# Editing a nanobody against an archaeal DUF424 family protein

The target was a DUF424 family protein from Archaea.

Target sequence: MEGKILVKVHESNRRVIAICDPELLGKKFVDGQFQLDMNPLFYGGEEMSAEELGKLIKSLERAYPSYNIVGKKSIDLCLKNDLISKEGIGKISGIPHAMVF

Starting nanobody, numbered sequentially rather than by an antibody scheme: QVQLVESGGGLVQAGASLRLSCAASGSVDSIKNYEMGWYRQAPGKQRELVAAIVNVDGKINYADSVKGRFTISRDRAKNMVYLQMNSLKPEDTAVYYCNFLAAINMKWKESWGQGTQVTVSS

Predicted structure:
């Protein structure tokens, strides 16, 4: 396994960064009344290594982006980059996620 | 579902102050996980963050260009967000937009106001 994640930068009127584990792309998960829809139009970005993600996070911090992060690998990398805290992590069908304003 | 109405823009001289207001209505009372704030767009430029406040914890972000001059505040009972703009400069001239961004069911849901013009003459 390469340890790469998918990153898509949405730059319309507000910058939103979608980060997800590649194996989750295109899948749907249901947990009671909650749904996790890994829509390729939103999550289908470029593959990035841990090092590339770290550089991207630092380069964009002054643009104050929002983040939508899904998957164990993606969450672990964002924790290591101090983008999120453990208290901000939720789960749907065992899949960890976080949304950062 | 969330409607935003801005007010308070106008034409002022450099060094003056203005206070912008944004009223949120509609389903805003049923949404807790959101951010409200202000973006601005000058002619020929991209819309950029000015200031925003996160509802659940009150975290505030300011663009570097306005730190120390602009203050964002809110009245949660009235679903209002305010932007106090002091020491205005000609480069602050732009259309200012109120923005509402909610996190619902792992999706971002966004609303924008119509915008209010702020013009700062030298």
């Amino acid at each position: 396994m390469e340890g790469k994640i998918l990153v898509k930068v949405h730059e319309s009127n507000r910058r939103v960064i979608a980060i997800c584990d590649p194996e989750l792309l295109g899948k749907k998960f249901v947990d009671g009344q909650f749904q996790l829809d890994m829509n390729p139009l939103f999550y289908g970005g470029e593959e990035m290594s841990a090092e590339e993600l770290g550089k991207l996070i630092k380069s964009l911090e002054r643009a104050y982006p929002s983040y939508n992060i899904v998957g164990k690998k993606s969450i672990d990398l964002c924790l290591k980059n101090d983008l999120i805290s453990k208290e901000g992590i939720g789960k749907i069908s065992g899949i960890p996620h976080a949304m950062v304003f | 579902q969330v409607q935003l109405v801005e007010s308070g823009g106008g034409l002022v001289q450099a060094g003056a102050s203005l206070r912008l207001s944004c009223a949120a209505s509609g389903s805003v009372d049923s949404i807790k996980n959101y951010e409200m704030g202000w973006y601005r767009q000058a002619p020929g430029k991209q819309r950029e963050l000015v200031a925003a406040i996160v509802n659940v914890d009150g975290k505030i972000n300011y663009a570097d260009s306005v730190k120390g001059r602009f203050t964002i505040s809110r009245d949660r009972a009235k679903n209002m967000v305010y932007l106090q703009m002091n020491s205005l400069k000609p480069e602050d001239t732009a259309v200012y937009y109120c923005n509402f961004l909610a996190a619902i069911n792992m999706k971002w849901k966004e609303s924008w106001g119509q915008g209010t013009q702020v013009t700062v003459s030298s």

All structures and binding effects described here were computed, and none was measured.

## Round 1: K107→R

The edit K107→R, in the binder's CDR3 loop, was predicted to weaken binding. The lysine had only grazed target M99, and the arginine variant could not be placed reliably on the target. Arginine kept the positive charge in a broader group, but the contacts did not explain why that mattered. The starting design remained the reference, the best design so far.

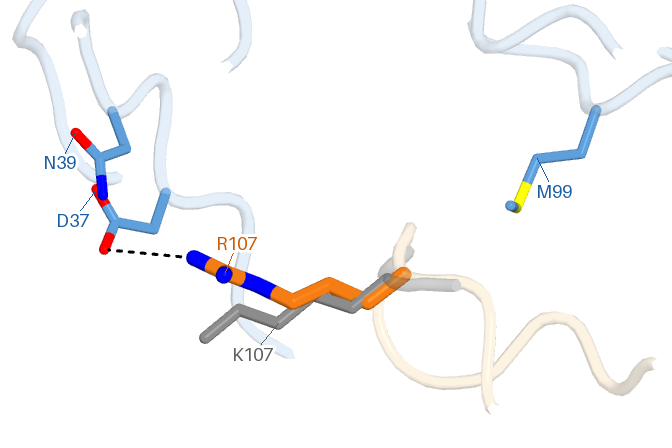
Binder edit K107→R with target D37, N39 and M99, showing the old side chain in gray, the new one in orange and target residues in blue. Only one of the repeated predictions is pictured each time, with dashes for its possible hydrogen bonds; the discussion ignores those that don't recur across predictions.

## Round 2: N33→D

In CDR1, N33→D was predicted to strengthen binding greatly. The asparagine had rested against target F101, whereas the aspartate hardly reached that ring. The edit preserved a short, polar side chain and added a negative charge, but no new contact accounted for so large a gain. An effect on the loop's conformation was one possibility. The design with D33 became the reference.

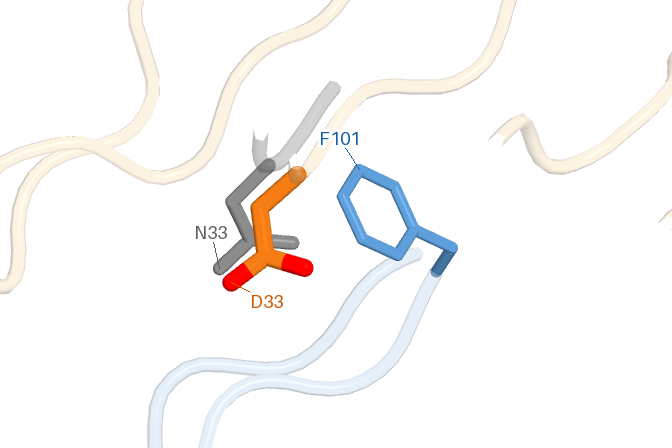
Binder edit N33→D with target F101.

## Round 3: E35→R

Reversing a CDR1 charge with E35→R strengthened predicted binding. The glutamate had formed a salt bridge with target R14 and lain against target F101. Arginine kept the ring contact but put a positive charge near R14, which would normally be unfavorable. Meanwhile, binder E110 gained a salt bridge with R14, and this change of partners may have offset the repulsion. R35 joined D33 in the reference.

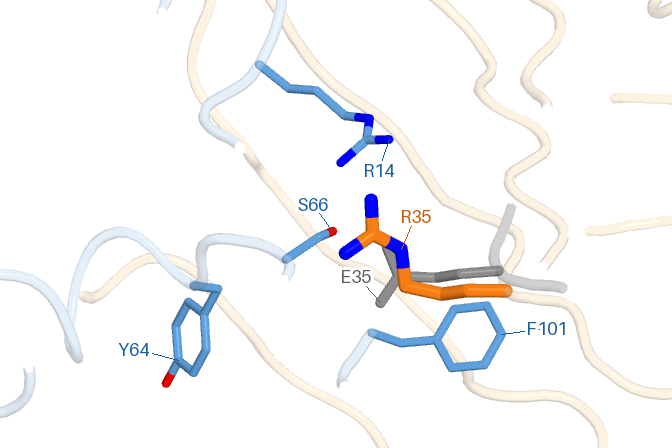
Binder edit E35→R among target R14, Y64, S66 and F101.

## Round 4: D33→S

The CDR1 edit D33→S left predicted binding essentially unchanged. Serine, like aspartate, made only glancing contact with target F101. Since serine is neutral but can still form hydrogen bonds, the result suggested that this position did not need a negative charge. The reference kept D33.

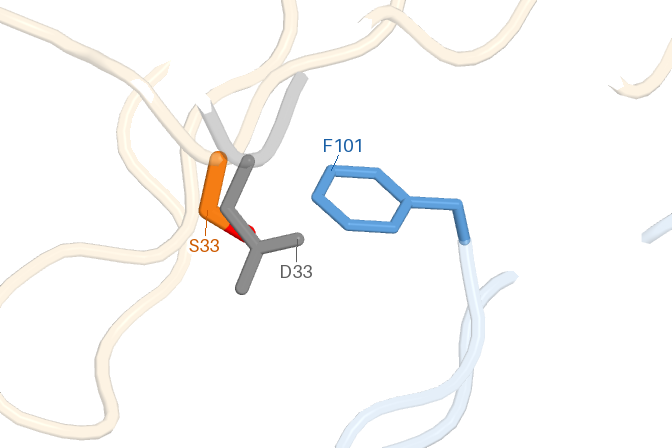
Binder edit D33→S with target F101.

## Round 5: D33→A

At the same position, D33→A was predicted to weaken binding sharply. Aspartate had scarcely touched target F101, yet the alanine variant gave no dependable model of the complex. Alanine differs from the tolerated serine only in lacking a hydroxyl, so a polar group here may have helped to support CDR1. The edit was dropped.

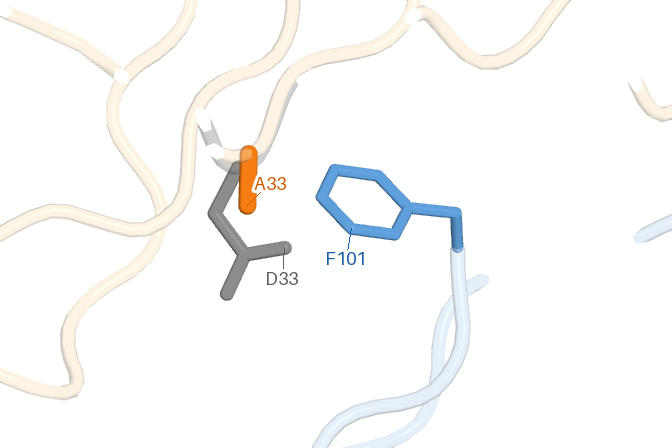
Binder edit D33→A with target F101, the variant superimposed on the earlier design's pose.

## Round 6: Y34→N

Predicted binding held steady after Y34→N in CDR1. Both the large aromatic tyrosine and the small amide of asparagine merely brushed target F101, suggesting that the tyrosine ring contributed little to the interface. With nothing gained, the reference retained Y34.

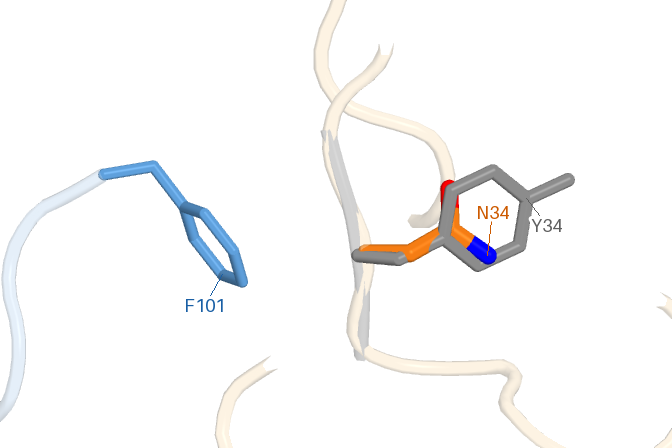
Binder edit Y34→N with target F101.

## Round 7: R35→K

Exchanging one basic CDR1 residue for another, R35→K, was predicted to weaken binding. Lysine, like arginine, lay against target F101 and near the positive charge of target R14, and binder D33 gained contact with F101. These contacts did not explain the loss. Arginine's flat guanidinium group may have suited the aromatic ring better than lysine's compact amine did. R35 stayed.

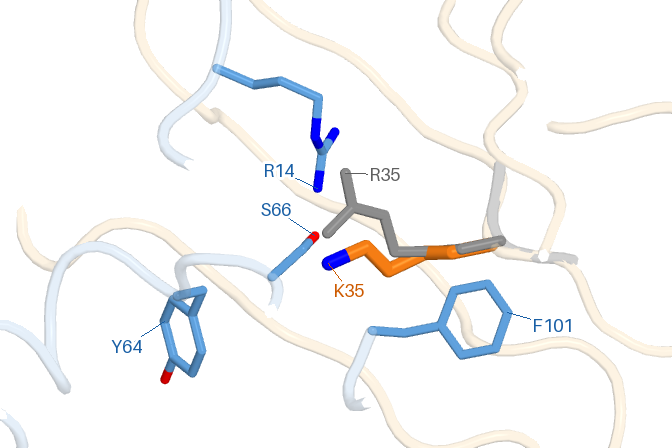
Binder edit R35→K among target R14, Y64, S66 and F101.

## Round 8: R35→F and W108→Y

Together, R35→F in CDR1 and W108→Y in CDR3 were predicted to weaken binding severely. In the reference, both residues touched target F101, and W108 also covered target S66, Y67, M99 and V100. No reliable arrangement emerged for the variant. The smaller tyrosine may have covered that patch poorly, or phenylalanine may have been a poor substitute for arginine, but the effects could not be separated. Neither edit was kept.

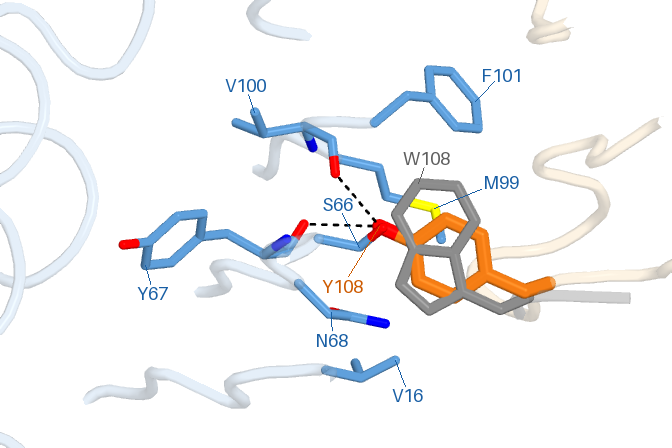
Binder edit W108→Y with target V16, S66, Y67, N68, M99, V100 and F101.

## Round 9: A103→Y

The CDR3 edit A103→Y greatly weakened predicted binding. Alanine had sat against target M99. Tyrosine kept that contact and reached target N68, forming a hydrogen bond, but the binder shifted on the target. Binder M106 lost its backbone hydrogen bond to N68, while binder Y39 and R47 lost their packing against target R14 and N13, respectively.

New contacts from binder D57 to target S85 and from binder W108 to target V16 did not compensate. The bulky ring probably could not fit without displacing the surrounding interface, and the reference kept A103.

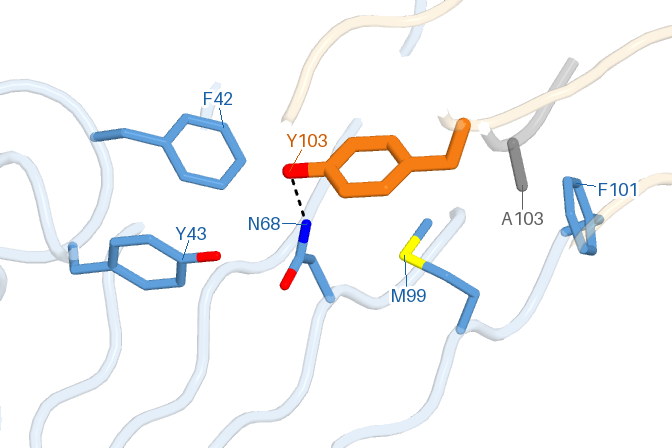
Binder edit A103→Y among target F42, Y43, N68, M99 and F101.

## Round 10: N105→L

With N105→L in CDR3, binding was predicted to stay about the same. Asparagine had skimmed target F34 and Q35, whereas the hydrophobic leucine settled against the F34 ring. Binder W108 also gained packing and a hydrogen bond with target N68 while losing contact with target Y67. These changes appeared to offer no net benefit, and N105 was retained.

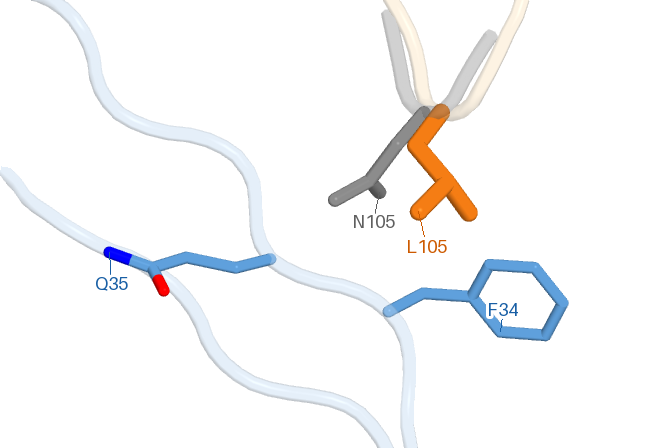
Binder edit N105→L with target F34 and Q35.

## Round 11: W108→L

The CDR3 edit W108→L was predicted to weaken binding. Tryptophan had spanned target S66, Y67, M99, V100 and F101, but leucine reached only M99 and F101. Binder framework residues Y39, R47 and L49 also lost their respective contacts with target R14, N13 and Y64.

Gains elsewhere, including a hydrogen bond from binder N105 to the backbone of target Q35, did not make up the difference. The broad indole ring seemed better suited to bridging the target's strands, and W108 remained.

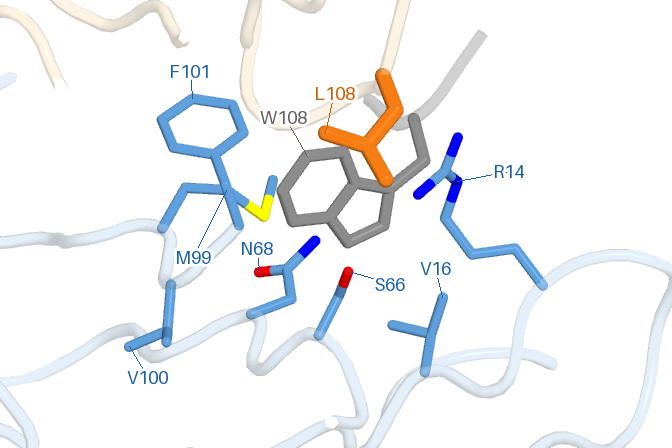
Binder edit W108→L with target R14, V16, S66, N68, M99, V100 and F101.

## Round 12: N105→Y and M106→N

The paired CDR3 edits N105→Y and M106→N made little difference to predicted binding. Tyrosine lay against target F34 and I92, replacing faint contacts with target F34 and Q35. At binder position 106, asparagine preserved methionine's contact with target L36 and its backbone hydrogen bond to target N68. It gave up target H97, but touched I92 and hydrogen-bonded to target Y43. The new contacts may have balanced the loss of methionine's hydrophobic surface. The reference was unchanged.

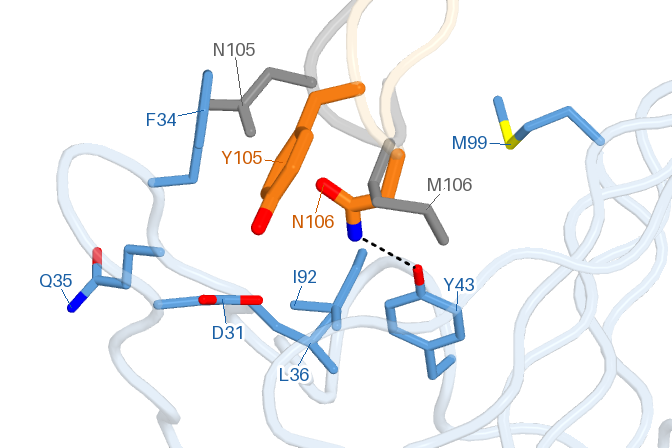
Binder edits N105→Y and M106→N with target D31, F34, Q35, L36, Y43, I92 and M99.

## Round 13: D29→S and D33→N

Combining D29→S and D33→N in CDR1 was predicted to leave binding much as it was. Neither residue at binder position 29 had a lasting contact with the target. The restored N33 again rested on target F101, and binder N105 gained a hydrogen bond to the backbone of target Q35.

The contacts did not explain why undoing the large gain of round 2 cost so little. Either S29 or the R35 acquired since then might have altered the preference at position 33. The reference kept both aspartates.

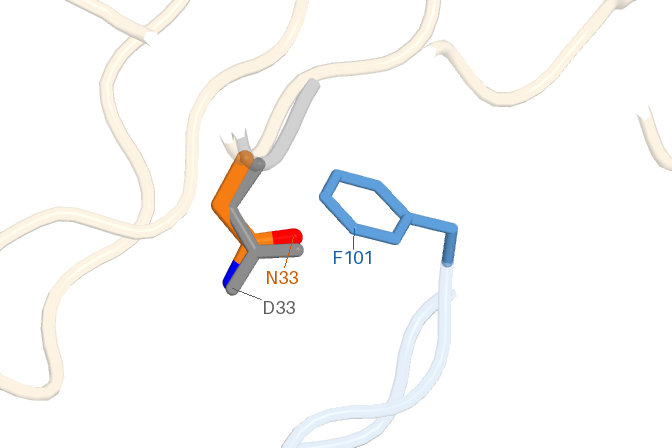
Binder edit D33→N with target F101.

## Round 14: D33→V

Predicted binding weakened steeply with D33→V in CDR1. Aspartate had made only marginal contact with target F101, and the valine variant had no well-defined placement. Valine is branched and nonpolar. Because the smaller alanine had also fared badly, lost polarity was a likelier common cause than bulk. The edit was discarded.

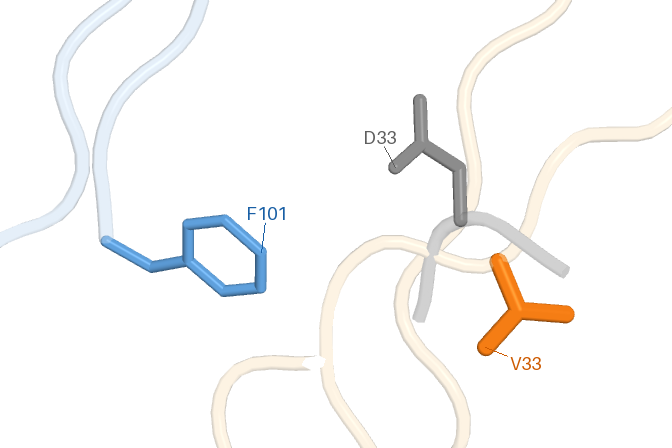
Binder edit D33→V with target F101.

## Round 15: K109→H and E110→D

The neighboring CDR3 edits K109→H and E110→D were predicted to strengthen binding. Neither lysine nor histidine at position 109 touched the target consistently, and D110 kept the packing and salt bridge that E110 had made with target R14.

The contacts therefore showed no clear cause. The shorter aspartate might have held the salt bridge with less flexibility, or histidine might have helped by reducing the loop's positive charge, but neither edit was tested alone. Both were carried into the new reference.

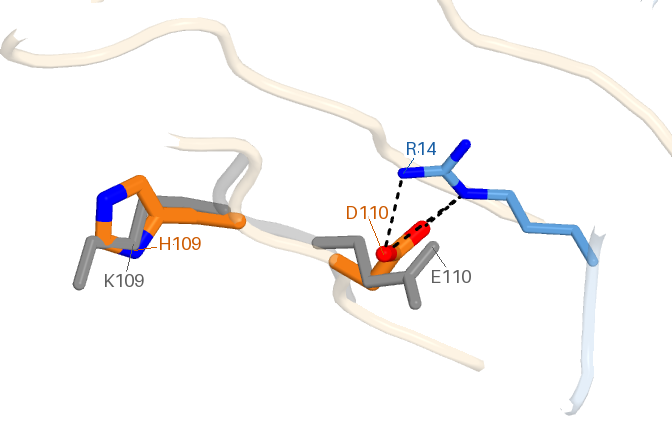
Binder edits K109→H and E110→D with target R14.

## Round 16: D33→I

The CDR1 edit D33→I was predicted to weaken binding by a wide margin. Where aspartate had just brushed target F101, isoleucine left the binder's position uncertain. This matched alanine and valine, supporting the inference that the site needed a polar side chain despite the aromatic ring nearby. D33 stayed.

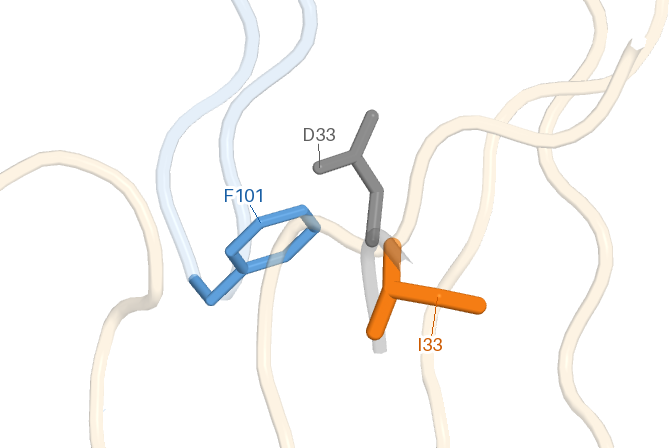
Binder edit D33→I with target F101.

## Round 17: M106→N

On its own, M106→N in CDR3 had no appreciable effect on predicted binding. Asparagine kept the contact with target L36 and the backbone hydrogen bond to target N68. It traded methionine's packing against target I92 and H97 for hydrogen bonds to target Y43 and H97, while binder D64 lost its packing against target R62. Polar bonds apparently could stand in for hydrophobic contact at this site. The reference retained M106.

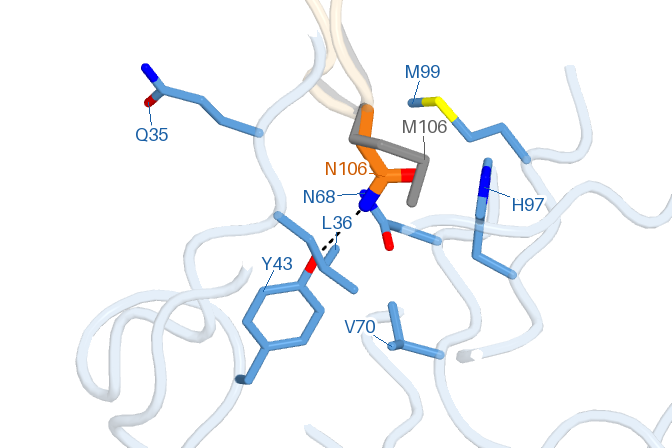
Binder edit M106→N with target Q35, L36, Y43, N68, V70, H97 and M99.

## The final design and what the predictions favored

The best design was the reference from round 15, carrying N33→D, E35→R, K109→H and E110→D. It was predicted to bind far more strongly than the starting nanobody, and its interface was modelled with confidence.

Final sequence: QVQLVESGGGLVQAGASLRLSCAASGSVDSIKDYRMGWYRQAPGKQRELVAAIVNVDGKINYADSVKGRFTISRDRAKNMVYLQMNSLKPEDTAVYYCNFLAAINMKWHDSWGQGTQVTVSS

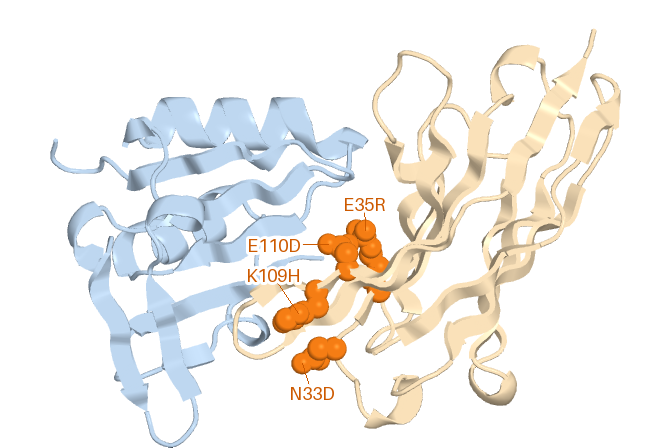
The whole final complex, with the target in pale blue, the binder in pale orange and side chains that differ from the start as orange spheres.

The modelled interface centered on target R14 and the hydrophobic stretch from target M99 to F101. Binder Y39, L101, D110 and W112 surrounded R14, with D110 supplying a salt bridge, while binder R35, V54, L101, A103 and W108 met F101. In the binder's framework, R47 touched target N13, L49 and N61 touched target Y64, and D64 formed a salt bridge with target R62, although none of these positions was edited.

Within the binder, the predictions favored a broad tryptophan at 108, a small residue at 103, arginine over glutamate or lysine at 35, and aspartate at 110 together with histidine at 109. Position 33 called for a short polar side chain, with serine doing about as well as aspartate. Position 106 accepted methionine or asparagine, both of which kept the backbone hydrogen bond to target N68, and positions 34 and 105 tolerated the replacements tried.

The predictions argued against nonpolar residues at binder position 33, a bulky ring at 103, arginine at 107 and leucine at 108. They favored preserving the fit around target R14, N68 and F101 over adding contacts at its expense.